Interviewer: What chemical problem does this site pose?

Designer: The target, a short chain dehydrogenase from Bacillaceae, presents a strand flanked by helices. A binder has to satisfy backbone hydrogen bonds while fitting a surface that mixes hydrophobic and charged side chains. Every structure and binding effect here is computed, not measured.

Interviewer: The target sequence is: MRKVAIVTGGVSGIGKAICKELVGRHVFVIIADINEHDGRLLEAELNKDTSNARFVELNVIDFENVEHVISNVYEEFQRLDYLFNNAGIAMYGEIYDMTIDN

The starting design, a 93-residue minibinder, is: MVVILPFRSKEEVEALLRDVEENNPFAELVEAEELKEALKSALGKMDILERLNPDGKFYLQFPASEKLAEVIRERAEKLGIEVRVGDISSDLL

Predicted complex (target, then binder):
Amino acid sequence: MRKVAIVTGGVSGIGKAICKELVGRHVFVIIADINEHDGRLLEAELNKDTSNARFVELNVIDFENVEHVISNVYEEFQRLDYLFNNAGIAMYGEIYDMTIDN
Amino acid sequence: MVVILPFRSKEEVEALLRDVEENNPFAELVEAEELKEALKSALGKMDILERLNPDGKFYLQFPASEKLAEVIRERAEKLGIEVRVGDISSDLL
């Protein structure tokens, strides 16, 4: 029985890399992200040969949604071995960028 | 580079958050506010995981400048908190 992981922010650069690495280690991956279009593309890519991943829409600032997704994964698979929480790459202005607008 | 924090407990998250809030070396880094927000967000998700599966593993990860990664490594090590820095690879996961 394969280990199960949830990767939040799973379609972003770091999240995508983690998803691919986990699939390569024979871990079933829940790709949890707000970006459905890119999430479905990644899901299809990772499932090319066999079932390795599933996309689930997740808005990380919606606590009820987060709890729902995590709970549903646990209930369906009867395990949840890893929760990879990618802190979003917050767009923050470097000092130079902030002064350009003024 | 990528920082990975395989937190063992909410106590570790709270300790690192408190250190970030109280120690001015972080105030010199543009990324420090993002680190605080990431740690606060991690507490909420850890609550959910612990209620459902206390044996589950929780990881917080993010890209970081070399400066931020080194500060996090130094502070986490002083607090006894595991930290991994590098590329996404089998050694980090």

Each trial makes substitutions in the best binder so far, the parent sequence. Do S41→E and N53→T make it stick better?

Designer: No, predicted binding is worse, so the parent sequence stays. T53 keeps contact with target Y74 and trades a hydrogen bond to the target's L80 backbone for packing against that residue. E41 only grazes the target, and binder F62 loses target A87. The contacts don't single out a cause.

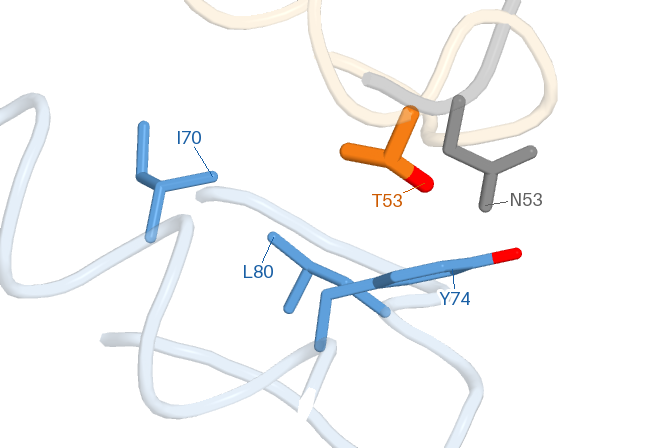
N53→T near target I70, Y74 and L80, with the old side chain gray, the new one orange and target residues blue. Each close-up shows one of several predicted models, with close polar atoms joined by dashes; only those that persist from model to model count as bonds in the text.

Interviewer: Does the variant with E34→A and A42→E lose affinity?

Designer: Yes, it is predicted to. Both positions previously just brush the target; now A34 rests on target Y92 and E42 hydrogen-bonds to target N85. However, binder F58 and F62 lose target N85 and A87 respectively, so the gains may come at the expense of the binder's second strand.

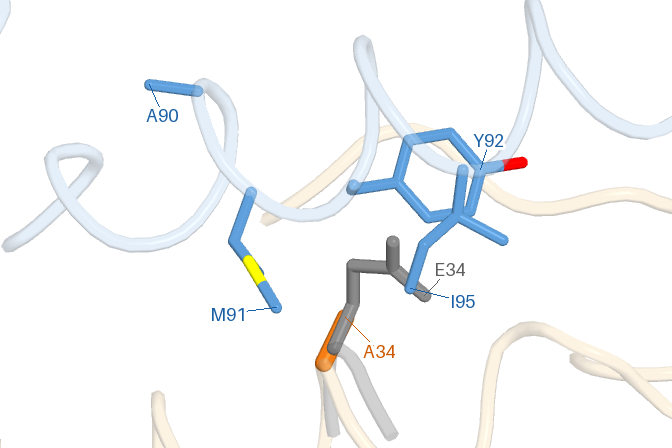
E34→A near target A90, M91, Y92 and I95.

Interviewer: After A42→D and R51→K, does the binder attach better?

Designer: No, it is predicted to attach far less well. In the parent sequence, A42 lies close to target N85 and R51 forms a salt bridge with target E67. The variant has no reliable pose, so its contacts can't explain the loss.

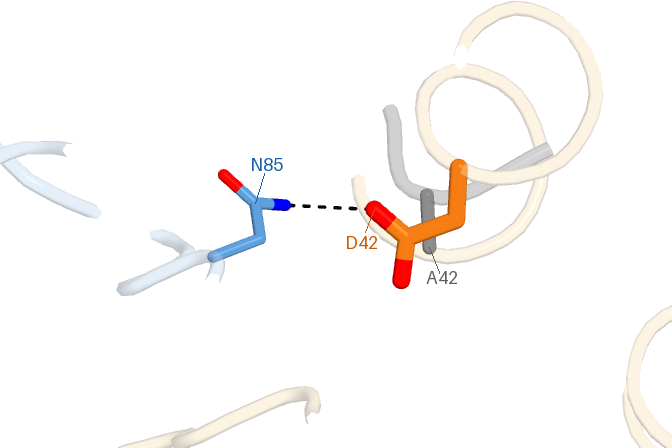
A42→D beside target N85.

Interviewer: Do E34→D and L52→D improve binding?

Designer: No, predicted binding is far worse, and the binder cannot be placed with confidence. Its L52 normally lies against target I70 and S71. Putting a carboxylate against isoleucine is plausibly costly, though D34 may contribute.

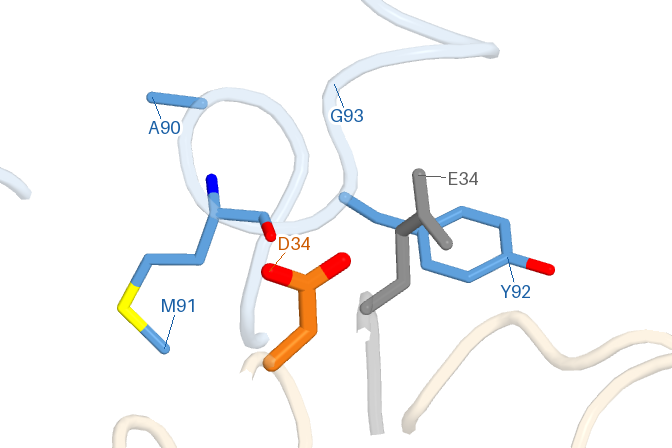
E34→D near target A90, M91, Y92 and G93.

Interviewer: Is affinity lost with I88→G and L93→K?

Designer: Yes, the computed loss is large. Binder I88 touches target A17, and binder L93 touches target E21 and F84, but neither replacement holds a contact. The pose shifts, and the second strand loses target I14 and A87. I infer that hydrophobic side chains help anchor the binder's tail.

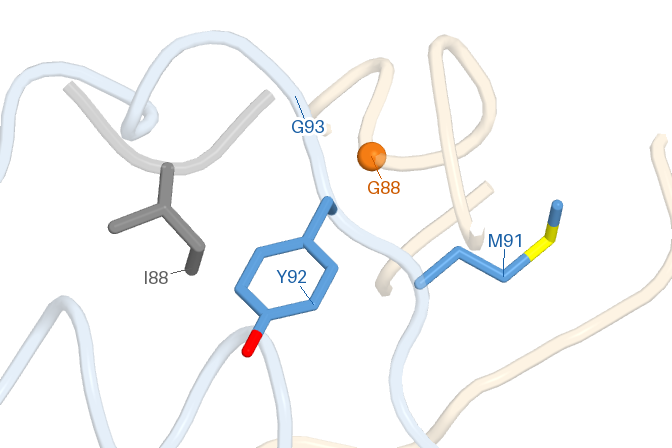
I88→G, with the old binder laid onto the new pose, near target M91, Y92 and G93.

Interviewer: With P63→F and S89→Y, does the binder attach better?

Designer: No, it is expected to attach less well. Binder F63 meets target I14, as the proline does. Y89 reaches target I14 and A17 where serine has no lasting contact, but binder I88 loses A17. Two bulky rings may fit this helix poorly, though the contacts leave that open.

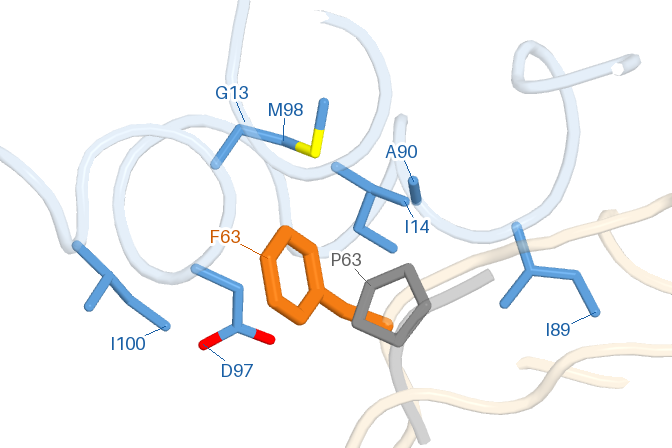
P63→F near target G13, I14, I89 and A90.

Interviewer: Do R51→Y and F58→Y make it stick better?

Designer: No, modelled binding is far worse, with no dependable pose. Tyrosine cannot reproduce R51's salt bridge to target E67, and Y58 adds a hydroxyl to a ring that sits against target L83 and N85. Burying that hydroxyl could be costly, but this trial can't separate the two.

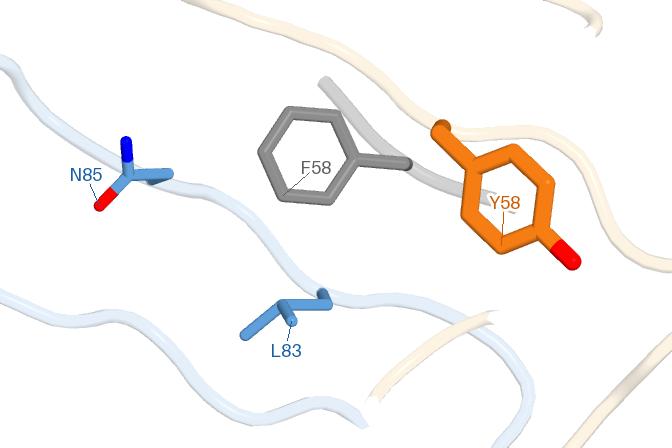
F58→Y, laid onto the earlier design's pose, beside target L83 and N85.

Interviewer: Does the variant with Q61→N and S90→D lose affinity?

Designer: Yes, predicted affinity falls. N61 keeps glutamine's hydrogen bonds but no longer reaches target F84. In the tail, D90 loses serine's backbone hydrogen bond to target R25, and binder L93 leaves target E21. The disturbed tail may be responsible.

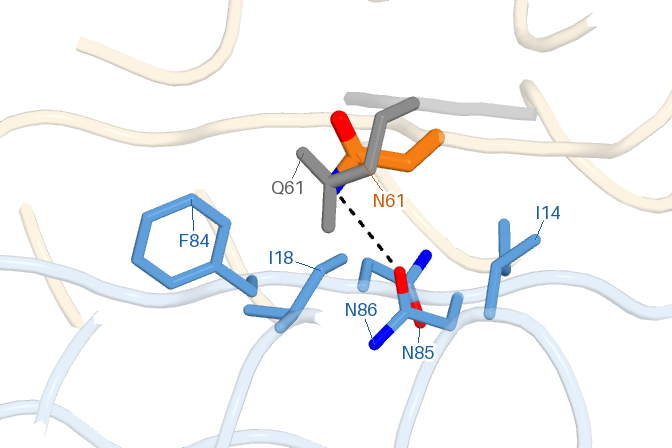
Q61→N among target I14, I18, F84, N85 and N86.

Interviewer: After L49→E and G56→A, does it attach better?

Designer: No, it is predicted to attach far less well. L49, on the binder's third helix, nestles against target L80 and L83, whereas glutamate only skims L83. A56 makes firmer contact with target D81 than glycine does. The likelier cause is a charge replacing leucine at a hydrophobic patch.

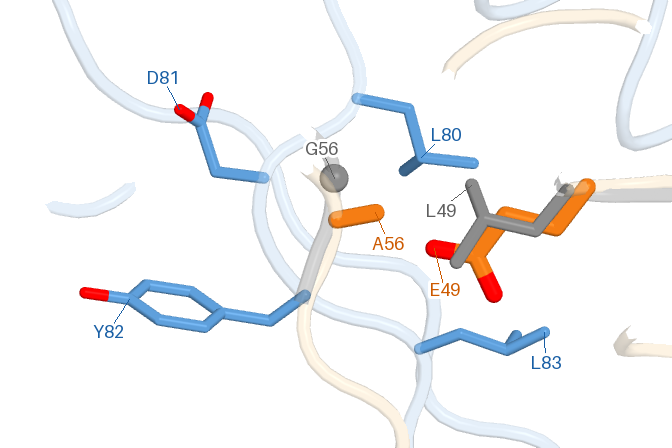
L49→E and G56→A near target L80, D81, Y82 and L83.

Interviewer: Do R51→K and F58→I improve binding?

Designer: No, computed binding is far worse. K51 keeps the positive charge but loses the salt bridge to target E67. I58 touches target L83 without reaching N85, which suggests that a branched side chain can't cover the same surface as the flat ring.

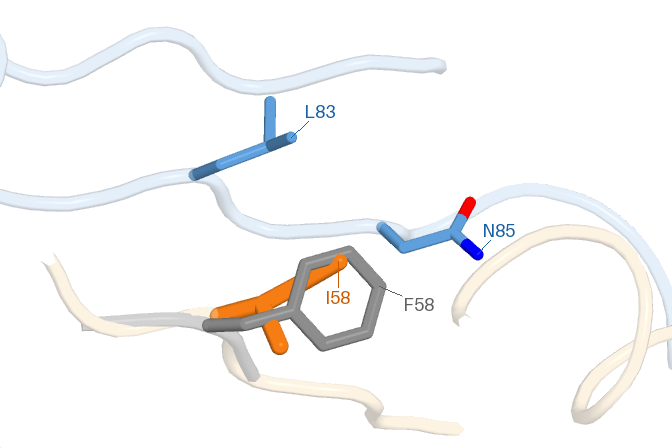
F58→I beside target L83 and N85.

Interviewer: Is affinity lost with Q61→V and S89→L?

Designer: No, it gains predicted affinity and becomes the parent sequence. V61 keeps target I18 and the backbone bond to target N85, while giving up target F84, N86 and A87. L89, unlike serine, settles on target A17 and I18, as binder I88 leaves A17. Valine suits a strand, and together the two plausibly give target I18 better hydrophobic cover. Neither can be credited alone.

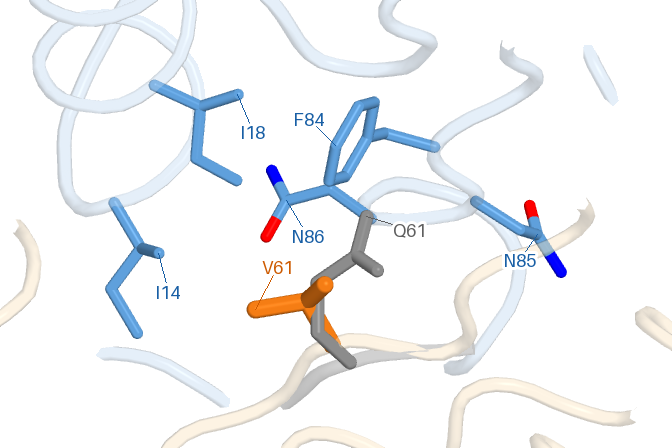
Q61→V among target I14, I18, F84, N85 and N86.

Interviewer: With A42→D and F58→W, does the binder attach better?

Designer: No, it is modelled to attach far less well. D42 gains a hydrogen bond to target N85, but W58 touches only target L83, losing N85, and the pose shifts. The space around that asparagine may tolerate neither an acid nor a larger ring.

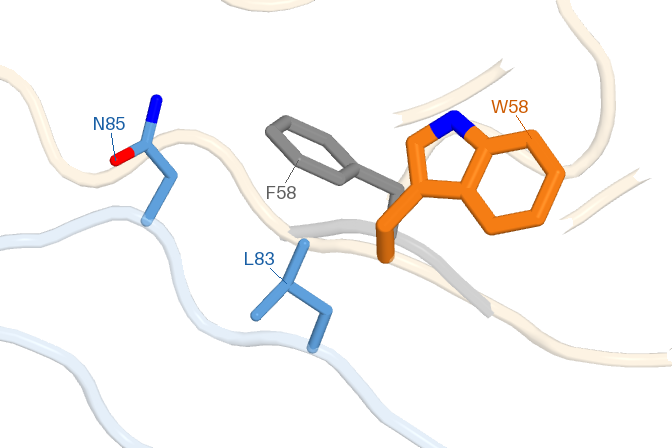
F58→W beside target L83 and N85.

Interviewer: Do N53→A and L92→I make it stick better?

Designer: Yes, predicted binding improves, and both join the parent sequence. A53 gives up the hydrogen bond to the target's L80 backbone and tucks against target Y74 and L80. Binder I48 gains target V66, and binder L52 gains target E67, so a small residue may let the helix settle closer. Binder position 92 has no lasting contact before or after, though an indirect effect is possible.

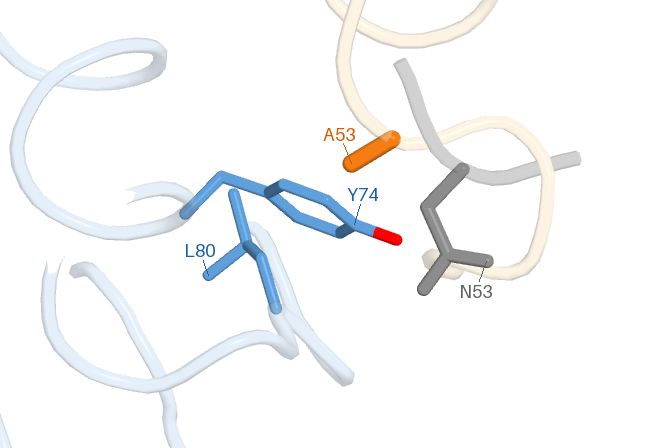
N53→A beside target Y74 and L80.

Interviewer: Does the variant with Y59→V and S65→P lose affinity?

Designer: No, predicted affinity is roughly preserved, and the parent sequence stays. V59 loses target Y82 but keeps target F84 and the backbone bonds to target L83 and N85. Binder position 65 stays off the interface, and a few contacts elsewhere lapse. Strand pairing seems to matter more here than the ring.

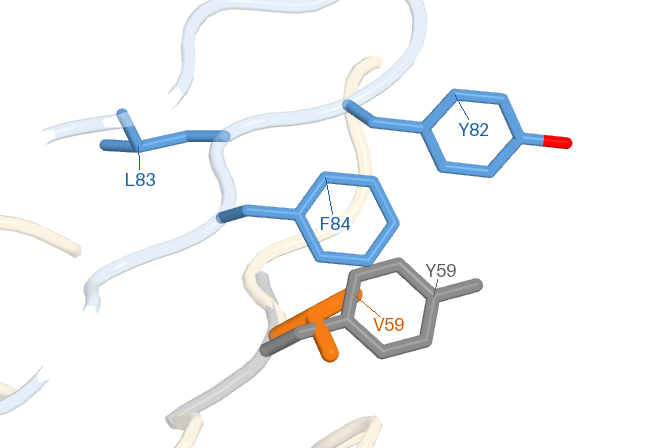
Y59→V beside target Y82, L83 and F84.

Interviewer: After E31→D and R51→M, does it attach better?

Designer: No, it is expected to attach about as before, so neither is kept. Neither acid at binder position 31 holds a contact, and M51 loses the salt bridge to target E67. That bridge therefore looks dispensable, which points suspicion at the substitutions paired with the earlier R51 changes.

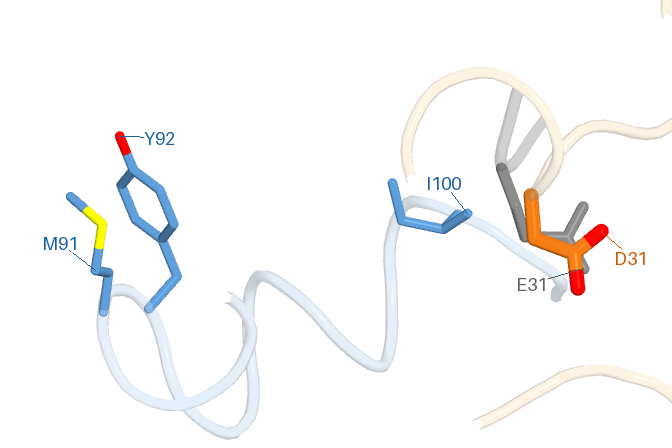
E31→D near target M91, Y92 and I100.

Interviewer: Do E31→F and L93→I improve binding?

Designer: No, computed binding stays roughly level, and the parent sequence stands. F31 picks up target G93. Binder I93 keeps target I18, E21 and F84, and exchanges target L22 for packing and a backbone hydrogen bond with target R25. A similar hydrophobic side chain apparently serves as well.

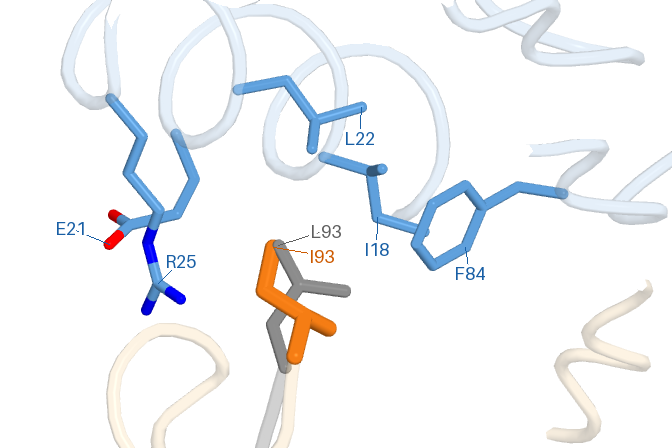
L93→I among target I18, E21, L22, R25 and F84.

Interviewer: Is affinity lost with A53→I and L60→Y?

Designer: Yes, the predicted loss is large. I53 still touches target Y74 and L80, and Y60 still touches target N85. Yet binder A38 loses target I89, and binder I48 loses target V66. Extra bulk at either position may nudge the helix away.

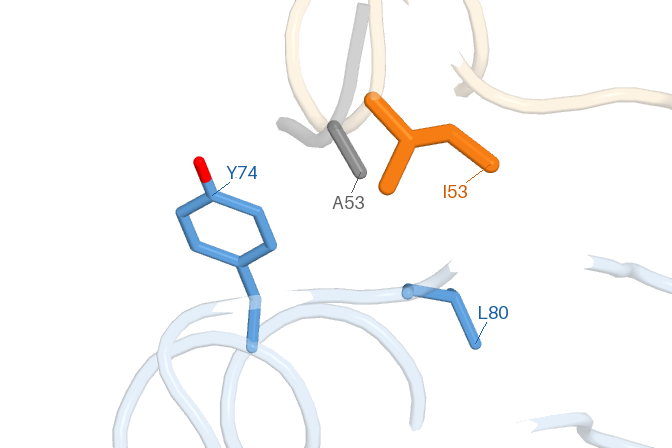
A53→I beside target Y74 and L80.

Interviewer: With E31→Y and K57→R, does the binder attach better?

Designer: No, it is modelled to attach about as before, and neither is carried forward. Y31 adds a contact with target E94. R57 loses target Y82 but keeps the backbone bonds to target D81 and L83, which presumably depend little on the side chain.

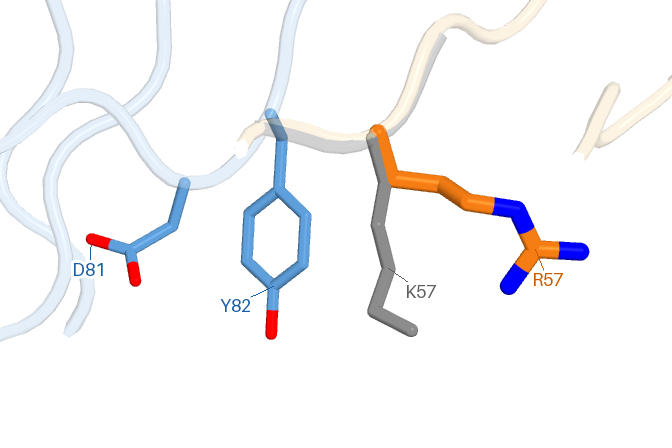
K57→R beside target D81 and Y82.

Interviewer: Which design is best overall?

Designer: The one carrying N53→A, Q61→V, S89→L and L92→I. It is predicted to bind far better than the start, with a confidently modelled interface. Its sequence is: MVVILPFRSKEEVEALLRDVEENNPFAELVEAEELKEALKSALGKMDILERLAPDGKFYLVFPASEKLAEVIRERAEKLGIEVRVGDILSDIL

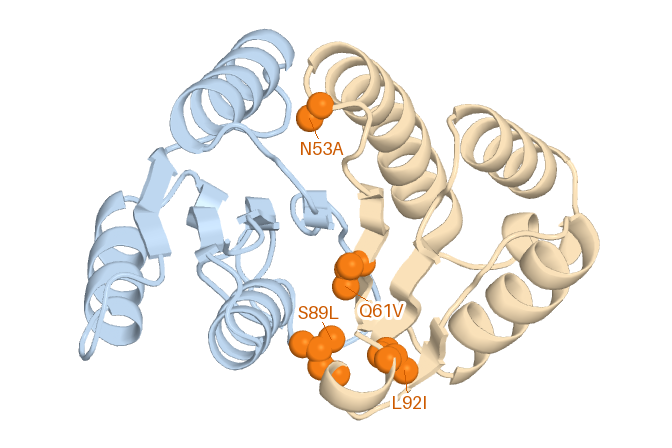
The final complex, with the target pale blue, the binder pale orange and side chains that differ from the start as orange spheres.

Interviewer: What does this target want from a binder?

Designer: The predictions favor a paired strand with hydrophobic packing on either side. Binder positions 57, 59 and 61 make backbone hydrogen bonds to target D81, L83 and N85. Lysine or arginine serves at 57 and tyrosine or valine at 59, while 58 is best left as phenylalanine, spanning target L83 and N85.

On one side, they favor binder I48, L49 and L52 against target V66, I70, L80 and L83, followed by a small alanine at 53. Binder K45 also hydrogen-bonds to target N85, though no trial varies it. On the other side, they favor aliphatic residues around target A17 and I18: binder V61, L89, and leucine or isoleucine at 93, with binder S90 keeping its backbone bond to target R25. Binder position 31 and the salt bridge from 51 appear to matter little.

The predictions disfavor designs with acids at binder positions 42, 49 or 52, a replaced F58, added bulk at 53 and 60, or a tail stripped of its hydrophobic side chains. Because the substitutions come in pairs, each preference at a single position remains an inference.